Fitting a nanobody to an LSM domain protein

The site on this LSM domain protein poses a mixed chemical problem. Its strands carry hydrophobic and aromatic side chains close to acidic ones, so a binder has to cover greasy surface without burying charges or backbone groups that lack a partner.

Target sequence: MTYDEVKRFLHKKIIVTDIDGNRIKGIFTNTVSEYDTSSGKEEIELDAGKVFYGIPLDEIKDIIEIK

Starting nanobody (VHH): QVQLQESGGGLVQAGGSLRLSCAASERSDSVKTVGWFRQGPGKEREFAAAILLRLSTTYYADSVKGRFTISRDNDKNTVYLQMNSLKPDDTAVYYCAAREKKGVDGLSDENEYDYWGQGTQVTVSS

The two are predicted to dock like this:
Amino acid sequence: MTYDEVKRFLHKKIIVTDIDGNRIKGIFTNTVSEYDTSSGKEEIELDAGKVFYGIPLDEIKDIIEIK
Amino acid sequence: QVQLQESGGGLVQAGGSLRLSCAASERSDSVKTVGWFRQGPGKEREFAAAILLRLSTTYYADSVKGRFTISRDNDKNTVYLQMNSLKPDDTAVYYCAAREKKGVDGLSDENEYDYWGQGTQVTVSS
Repeated sequence: MTYDEVKRFLHKKIIVTDIDGNRIKGIFTNTVSEYDTSSGKEEIELDAGKVFYGIPLDEIKDIIEIK
Repeated sequence: QVQLQESGGGLVQAGGSLRLSCAASERSDSVKTVGWFRQGPGKEREFAAAILLRLSTTYYADSVKGRFTISRDNDKNTVYLQMNSLKPDDTAVYYCAAREKKGVDGLSDENEYDYWGQGTQVTVSS
């Protein structure tokens, strides 16, 4: 996905499905520039409570908002 | 059988930085995840960070988020933990571990990891 496709989900509780079919639940808290990520790619940051996920945009297949 | 070797530990002053390395003895297609765990004096071993090897999804414990960065070099079968803004509470033996189980569930659970390094000591002085 692209930044323009994901930005409407910022600060929402979401489920990300990655290109391998993993389902990752959390609050979309931030985007991280490609210069600040270990992947060298723009990522989204999910807060899942005790842990935080960094997910490259080009590894995201789909996003759904949940309550 | 994959063997893991940590390096890069040492003594550093608070506010300083260290980079840990975890080298695998051989490339293994069965390993899906590499993680870093740490055990401080008198404490239980706790999760710090993990990275998926097929994708680049990263995991961080709340206590290290924004200060630690996990990364990898596929050409060298090596995973790194860049540790910045170190605090005395970060003093621990740091272990790398490899997980064969596919998926993202349980990445912070040490019982999900199949292979473990011997550990490297990190000491942060005030």

The structures are computed, and each change in binding reflects how a prediction rates that variant's interface, not a measurement. Numbering runs sequentially along each chain, without an antibody scheme. Every candidate is made from the best design so far, called the reference, and compared with it. All swaps are in the binder.

Q: In CDR2, Thr57 lightly brushes the target around Ile55 and Glu59, while Thr58 pairs backbone to backbone with target Gly54. Does T57E/T58S improve complementarity?

A: No, predicted binding is far worse, and no reliable pose emerges. A new carboxylate near target Glu59 may be repelled, though the two swaps cannot be judged separately.

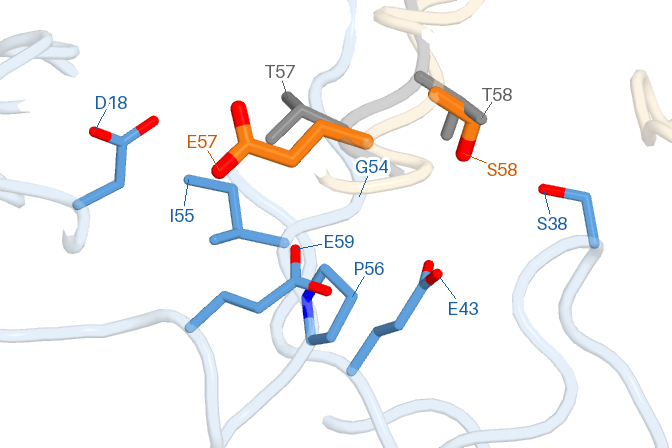
T57E/T58S near target Gly54, Ile55 and Glu59, with old side chains gray, new ones orange and target residues blue. The close-ups each come from a single predicted structure, whose polar contacts are dashed; only those that persist from model to model count as bonds in the text.

Q: Leu55 in CDR2 rests against target Asp18, Ile19, Asp20 and Glu59, and Ser108 in CDR3 grazes target Val51. Is L55N/S108I worth synthesizing for tighter binding?

A: No, it is predicted to bind worse, and its placement is uncertain. Even acidic residues have carbon atoms to pack against, and asparagine may cover them less well than leucine.

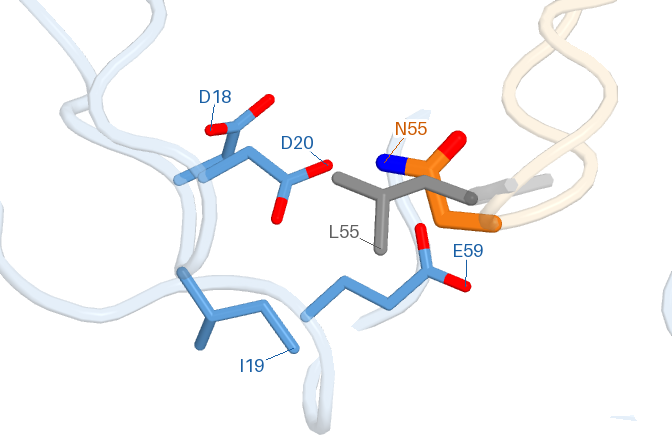
L55N laid onto the reference pose, beside target Asp18, Ile19, Asp20 and Glu59.

Q: The backbone of Ser56 in CDR2 hydrogen-bonds to target Glu59, which neighboring Thr57 only brushes. Would S56K/T57N be preferred over the reference?

A: No, the reference is predicted to bind better. The candidate has no dependable pose to explain this, but adding positive charge near an acid is apparently not enough.

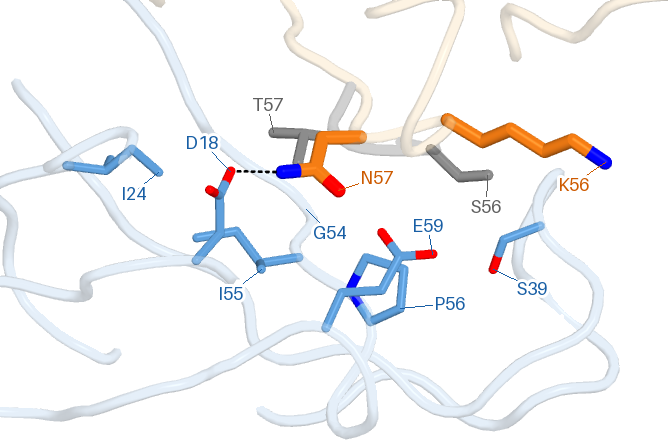
S56K/T57N with target Ser39, Pro56 and Glu59.

Q: In CDR2, Leu52 just reaches target Asn22 and Tyr59 lies against target Tyr53. How is binding affected by L52I/Y59H?

A: Negatively, in the prediction, with no trustworthy pose. Histidine may cover target Tyr53 less well, or isoleucine's branching near the backbone may disturb the loop.

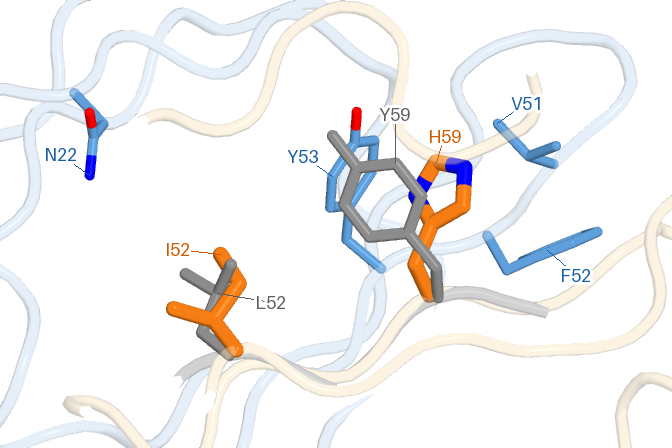
L52I/Y59H with target Asn22, Val51 and Tyr53.

Q: Binder Ser56 holds target Glu59 through its backbone, whereas Lys102 in CDR3 has no lasting contact. Does S56P/K102R improve the fit?

A: No, computed binding worsens, and the binder cannot be placed with confidence. Proline is the likelier cause, since it removes the backbone NH and restricts the loop's shape.

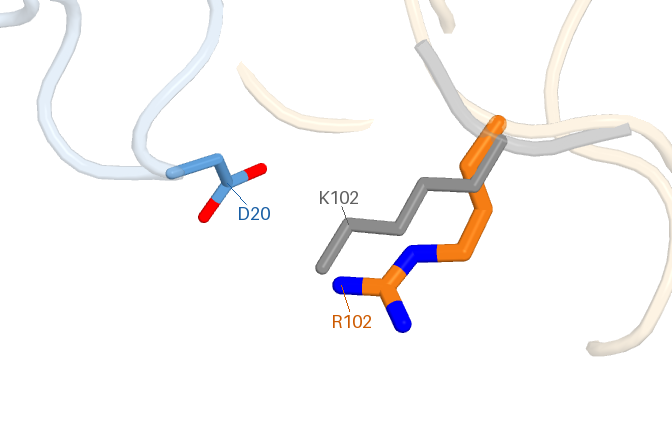
K102R laid onto the reference pose, with target Asp20.

Q: K32S/S56G changes Lys32 in CDR1, which makes no steady contact, and Ser56, the backbone partner of target Glu59. Is it worth making for tighter binding?

A: No, it is expected to bind worse, and its pose is unresolved. Glycine may loosen CDR2, although an indirect effect from CDR1 is also possible.

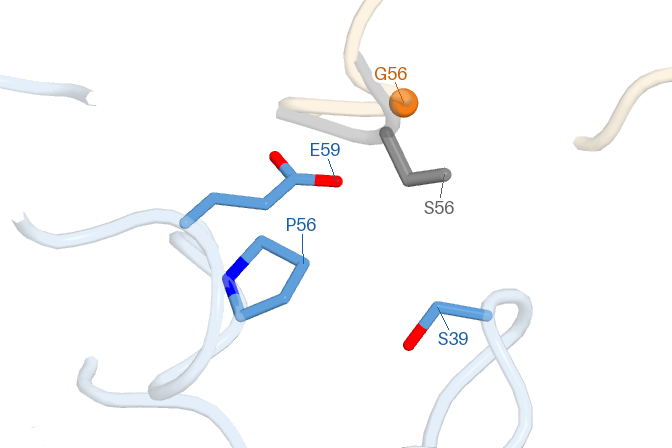
S56G with target Ser39, Pro56 and Glu59.

Q: Val104 in CDR3 sits against target Asn22 and Ile24, and binder Ser56 offers just its backbone bond to target Glu59. Would S56Y/V104I engage the target better than the reference?

A: Yes, it is predicted to bind better and becomes the reference. Tyr56 keeps the backbone bond, lies against target Ser38 and Ser39, and hydrogen-bonds to the Ser38 backbone. Ile104 touches the same partners as valine. The new contacts suggest that tyrosine helps by reaching another target loop, but neither swap is tested alone.

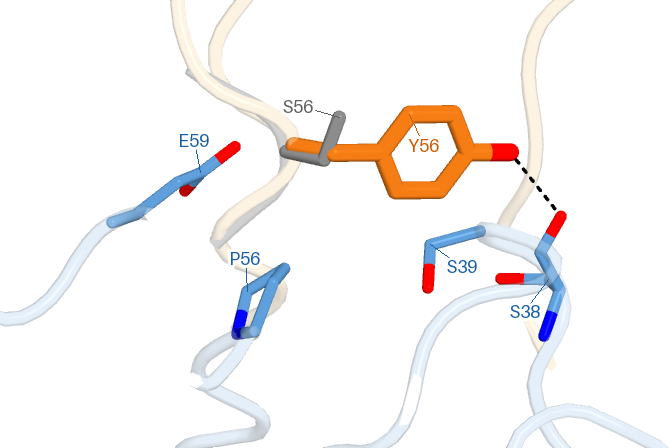
S56Y with target Ser38, Ser39, Pro56 and Glu59.

Q: Binder Leu55 covers target Asp18 through Asp20 and Glu59, and binder Tyr59 now meets target Val51 and Tyr53. What does L55Y/Y59S do to binding?

A: It sharply weakens predicted binding, leaving no reliable pose. Tyrosine may be too bulky for leucine's place, and serine too short to reach across the target strand.

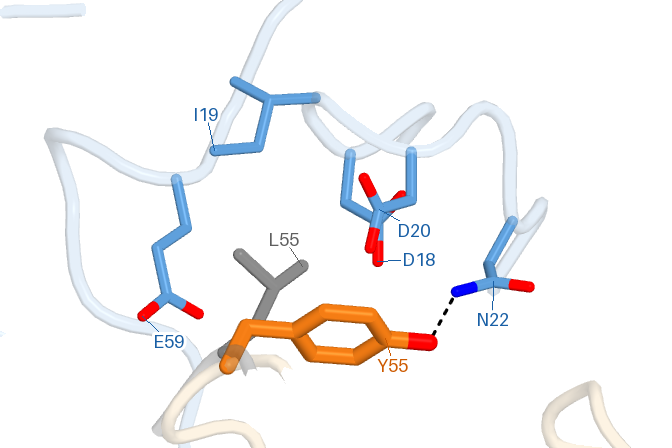
L55Y with target Asp18, Ile19, Asp20 and Glu59.

Q: L55Y/Y56L exchanges two neighbors, the leucine beside target Ile19 and the tyrosine on target Ser38 and Ser39. Does it improve complementarity?

A: No, modelled binding is far worse, and the pose is uncertain. The loop's composition is unchanged, which suggests that each side chain's location matters more than overall hydrophobicity.

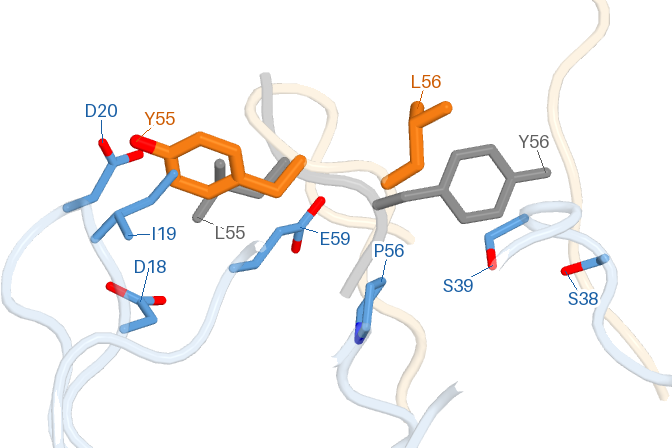
L55Y/Y56L laid onto the reference pose, with target Ile19, Asp20, Ser38 and Ser39.

Q: Binder Thr58 hydrogen-bonds to the backbone of target Gly54 through both its backbone and its side chain. Is T58H worth synthesizing?

A: Yes, likely so: predicted binding improves, and the swap is carried forward. His58 keeps those bonds, settles against Gly54 and hydrogen-bonds to target Glu43. Elsewhere, the backbone of binder Thr57 gains a bond to target Glu59, and framework Lys65 packs against target Glu45. Having no side chain, Gly54 plausibly leaves room for a flat, polar ring.

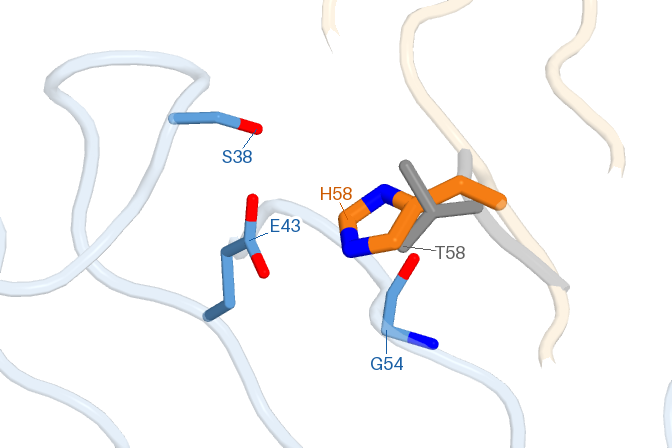
T58H with target Ser38, Glu43 and Gly54.

Q: Binder Thr57 now hydrogen-bonds to target Glu59 with both backbone and side chain. Would T57G be preferred over the reference?

A: No, the reference is predicted to bind far better. Gly57 only skims target Gly54, Pro56 and Glu59. Binder His58 loses its side-chain bond to Gly54, and framework Phe47 and Lys65 lose their packing against target Val51 and Glu45, respectively. Threonine seems both to supply a well-placed hydroxyl and to steady the surrounding interface.

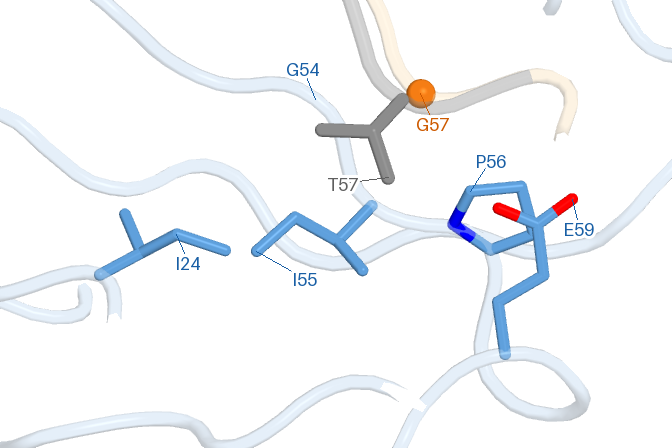
T57G with target Gly54, Pro56 and Glu59.

Q: Binder Leu55 lies against target Asp18, Ile19, Asp20 and Glu59, and binder Ile104 against target Asn22 and Ile24. How is binding affected by L55D/I104M?

A: Very negatively, according to the prediction, which yields no dependable pose. Aspartate among the target's acids probably meets repulsion, though the flexible methionine may contribute.

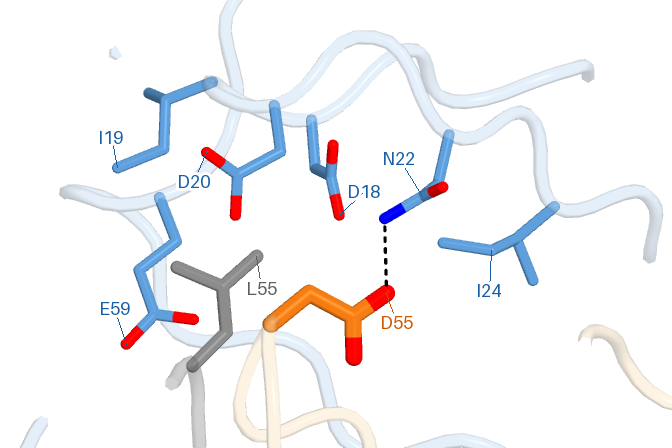
L55D with target Asp18, Asp20 and Glu59.

Q: Arg54 in CDR2 packs against target Asp20 and forms a salt bridge with it, while binder Thr57 bonds to target Glu59. Does R54N/T57R improve the fit?

A: No, computed binding falls steeply, and the placement is unreliable. Asparagine cannot make the salt bridge, and arginine may be too large for threonine's spot despite its suitable charge.

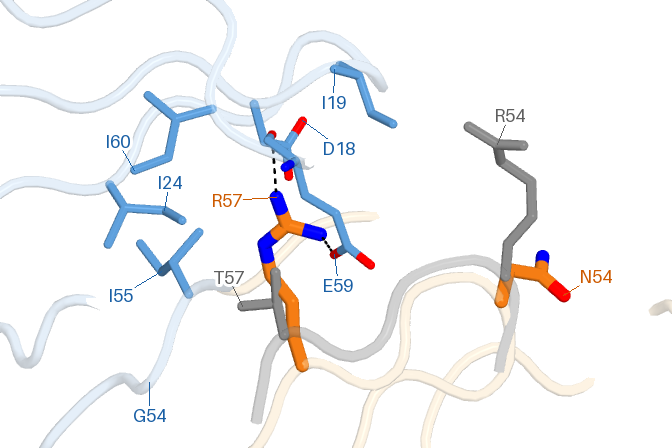
R54N/T57R with target Asp18, Ile24, Ile55 and Glu59.

Q: In the reference, binder Tyr59 leans on target Tyr53. Is Y59K worth making if the goal is tighter binding?

A: Yes, it is predicted to bind far better and becomes the reference. Lys59 lies along target Val51 and Tyr53 and hydrogen-bonds to the latter. Framework Asp62 gains packing against target Lys50, while binder His58 gives up its bond to target Glu43, which therefore seems dispensable. Lysine probably suits this surface because its long carbon chain covers the hydrophobic part while its amine finds a polar partner.

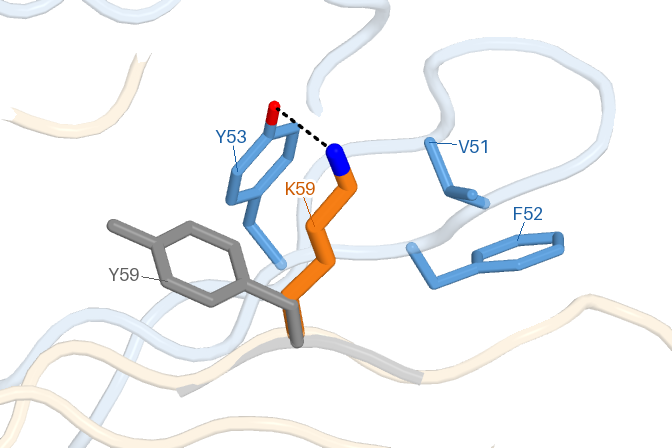
Y59K with target Val51, Phe52 and Tyr53.

Q: Binder Tyr56 engages target Ser38, Ser39 and Glu59, and binder His58 packs and bonds at target Gly54. Would Y56G/H58T be the better choice?

A: No, the reference is far ahead in predicted binding. Gly56 hardly reaches the target, and Thr58 keeps the Gly54 bonds without the packing. Binder Thr57 lets go of target Glu59, as does Phe47 of target Val51. New contacts from binder Ser71 to target Ser38 and from the Ile104 backbone to target Asn22 apparently cannot compensate. The two rings may help hold Thr57 in place between them.

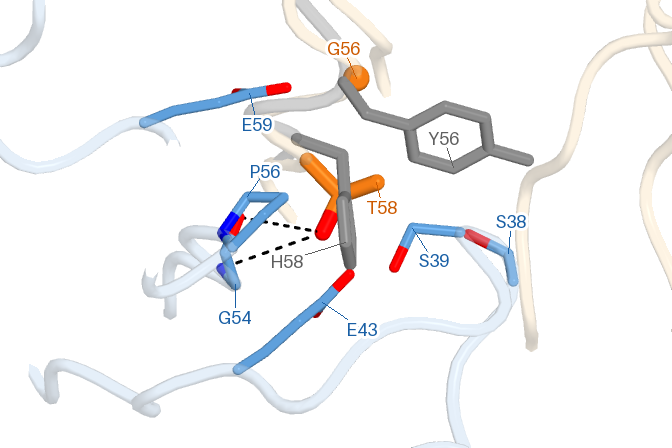
Y56G/H58T with target Ser38, Ser39, Gly54 and Glu59.

Q: Gly103 in CDR3 makes only glancing contact with target Asn22. How does G103L affect binding?

A: Negatively, as modelled. Leu103 still only grazes Asn22, although the backbone of binder Ile104 gains a hydrogen bond to that residue. The contacts do not explain the loss.

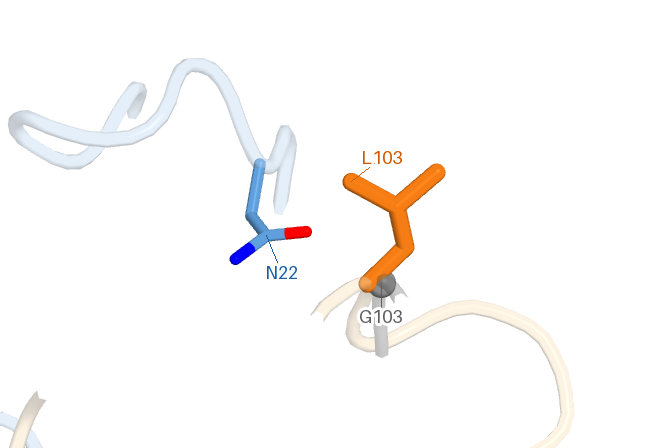
G103L with target Asn22.

Q: Binder Tyr56 covers target Ser38 and Ser39, hydrogen-bonds to Ser38, and holds target Glu59 through its backbone. Does Y56P improve complementarity?

A: No, predicted binding is far worse, with no credible pose. Proline has neither the phenol group nor a backbone NH, so it probably forfeits both sets of contacts.

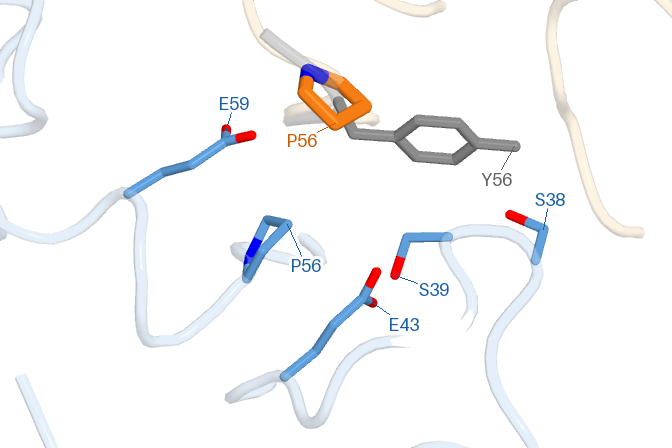
Y56P with target Ser38, Ser39 and Glu59.

Q: Binder Arg54 pairs its charge with target Asp20, and binder Leu55 fits against target Asp18 through Asp20 and Glu59. Is R54M/L55M worth synthesizing?

A: No, it is expected to bind far worse. Met55 retains leucine's partners, whereas Met54 has no lasting contact. That points to the missing salt bridge, although a poorer fit of Met55 cannot be excluded.

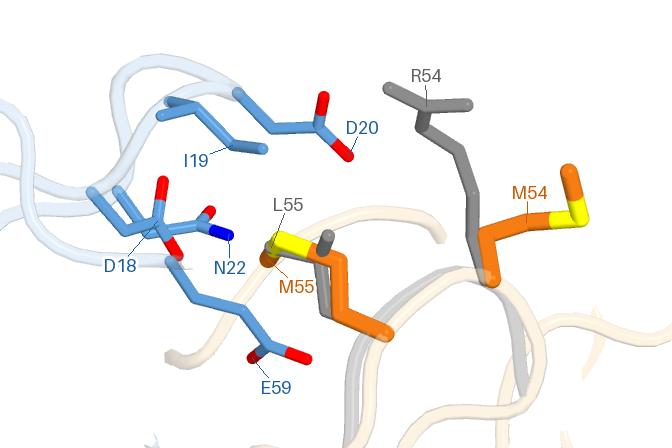
R54M/L55M with target Asp18, Ile19, Asp20 and Glu59.

The best design overall carries S56Y/T58H/Y59K/V104I. It is predicted to bind far better than the starting nanobody, and its interface is modelled with confidence.

Final sequence: QVQLQESGGGLVQAGGSLRLSCAASERSDSVKTVGWFRQGPGKEREFAAAILLRLYTHKYADSVKGRFTISRDNDKNTVYLQMNSLKPDDTAVYYCAAREKKGIDGLSDENEYDYWGQGTQVTVSS

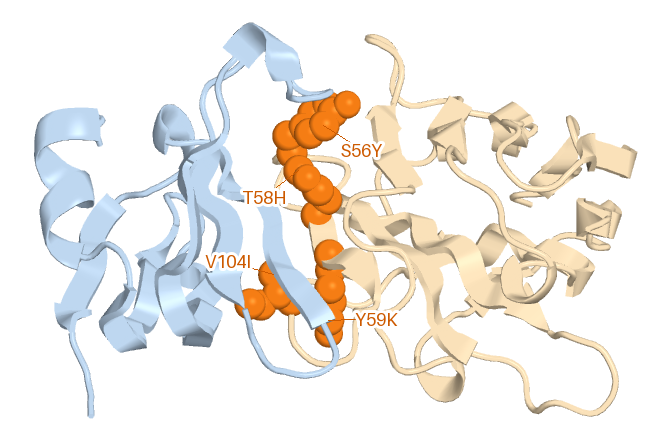
The whole final complex, with the target pale blue, the binder pale orange and the S56Y/T58H/Y59K/V104I side chains as orange spheres.

The predictions favor an interface carried by CDR2 and the framework that follows it. The backbones of binder His58, Tyr60 and Asp62 pair with target Gly54, Phe52 and Lys50, respectively. Framework Phe47 on target Val51, the salt bridge from Lys65 to target Glu45 and the backbone bond from Ile70 to target Ser38 add support, though no candidate changes these residues.

Along CDR2, the favored side chains are a positive one at 54 for target Asp20, leucine at 55, tyrosine at 56 to reach the target's serine loop, and a small hydroxyl-bearing threonine at 57 for target Glu59. Single swaps support histidine at 58, over target Gly54, and especially lysine at 59, along target Val51 and Tyr53. In CDR3, a branched hydrophobic residue at 104 covers target Asn22 and Ile24.

The predictions disfavor proline at binder position 56, glycine at 57 and leucine at 103. With less certainty, because the evidence comes from paired swaps, they also argue against glycine at 56, acids at 55 or 57, a bulky residue at 57, and replacing Arg54 or Leu55.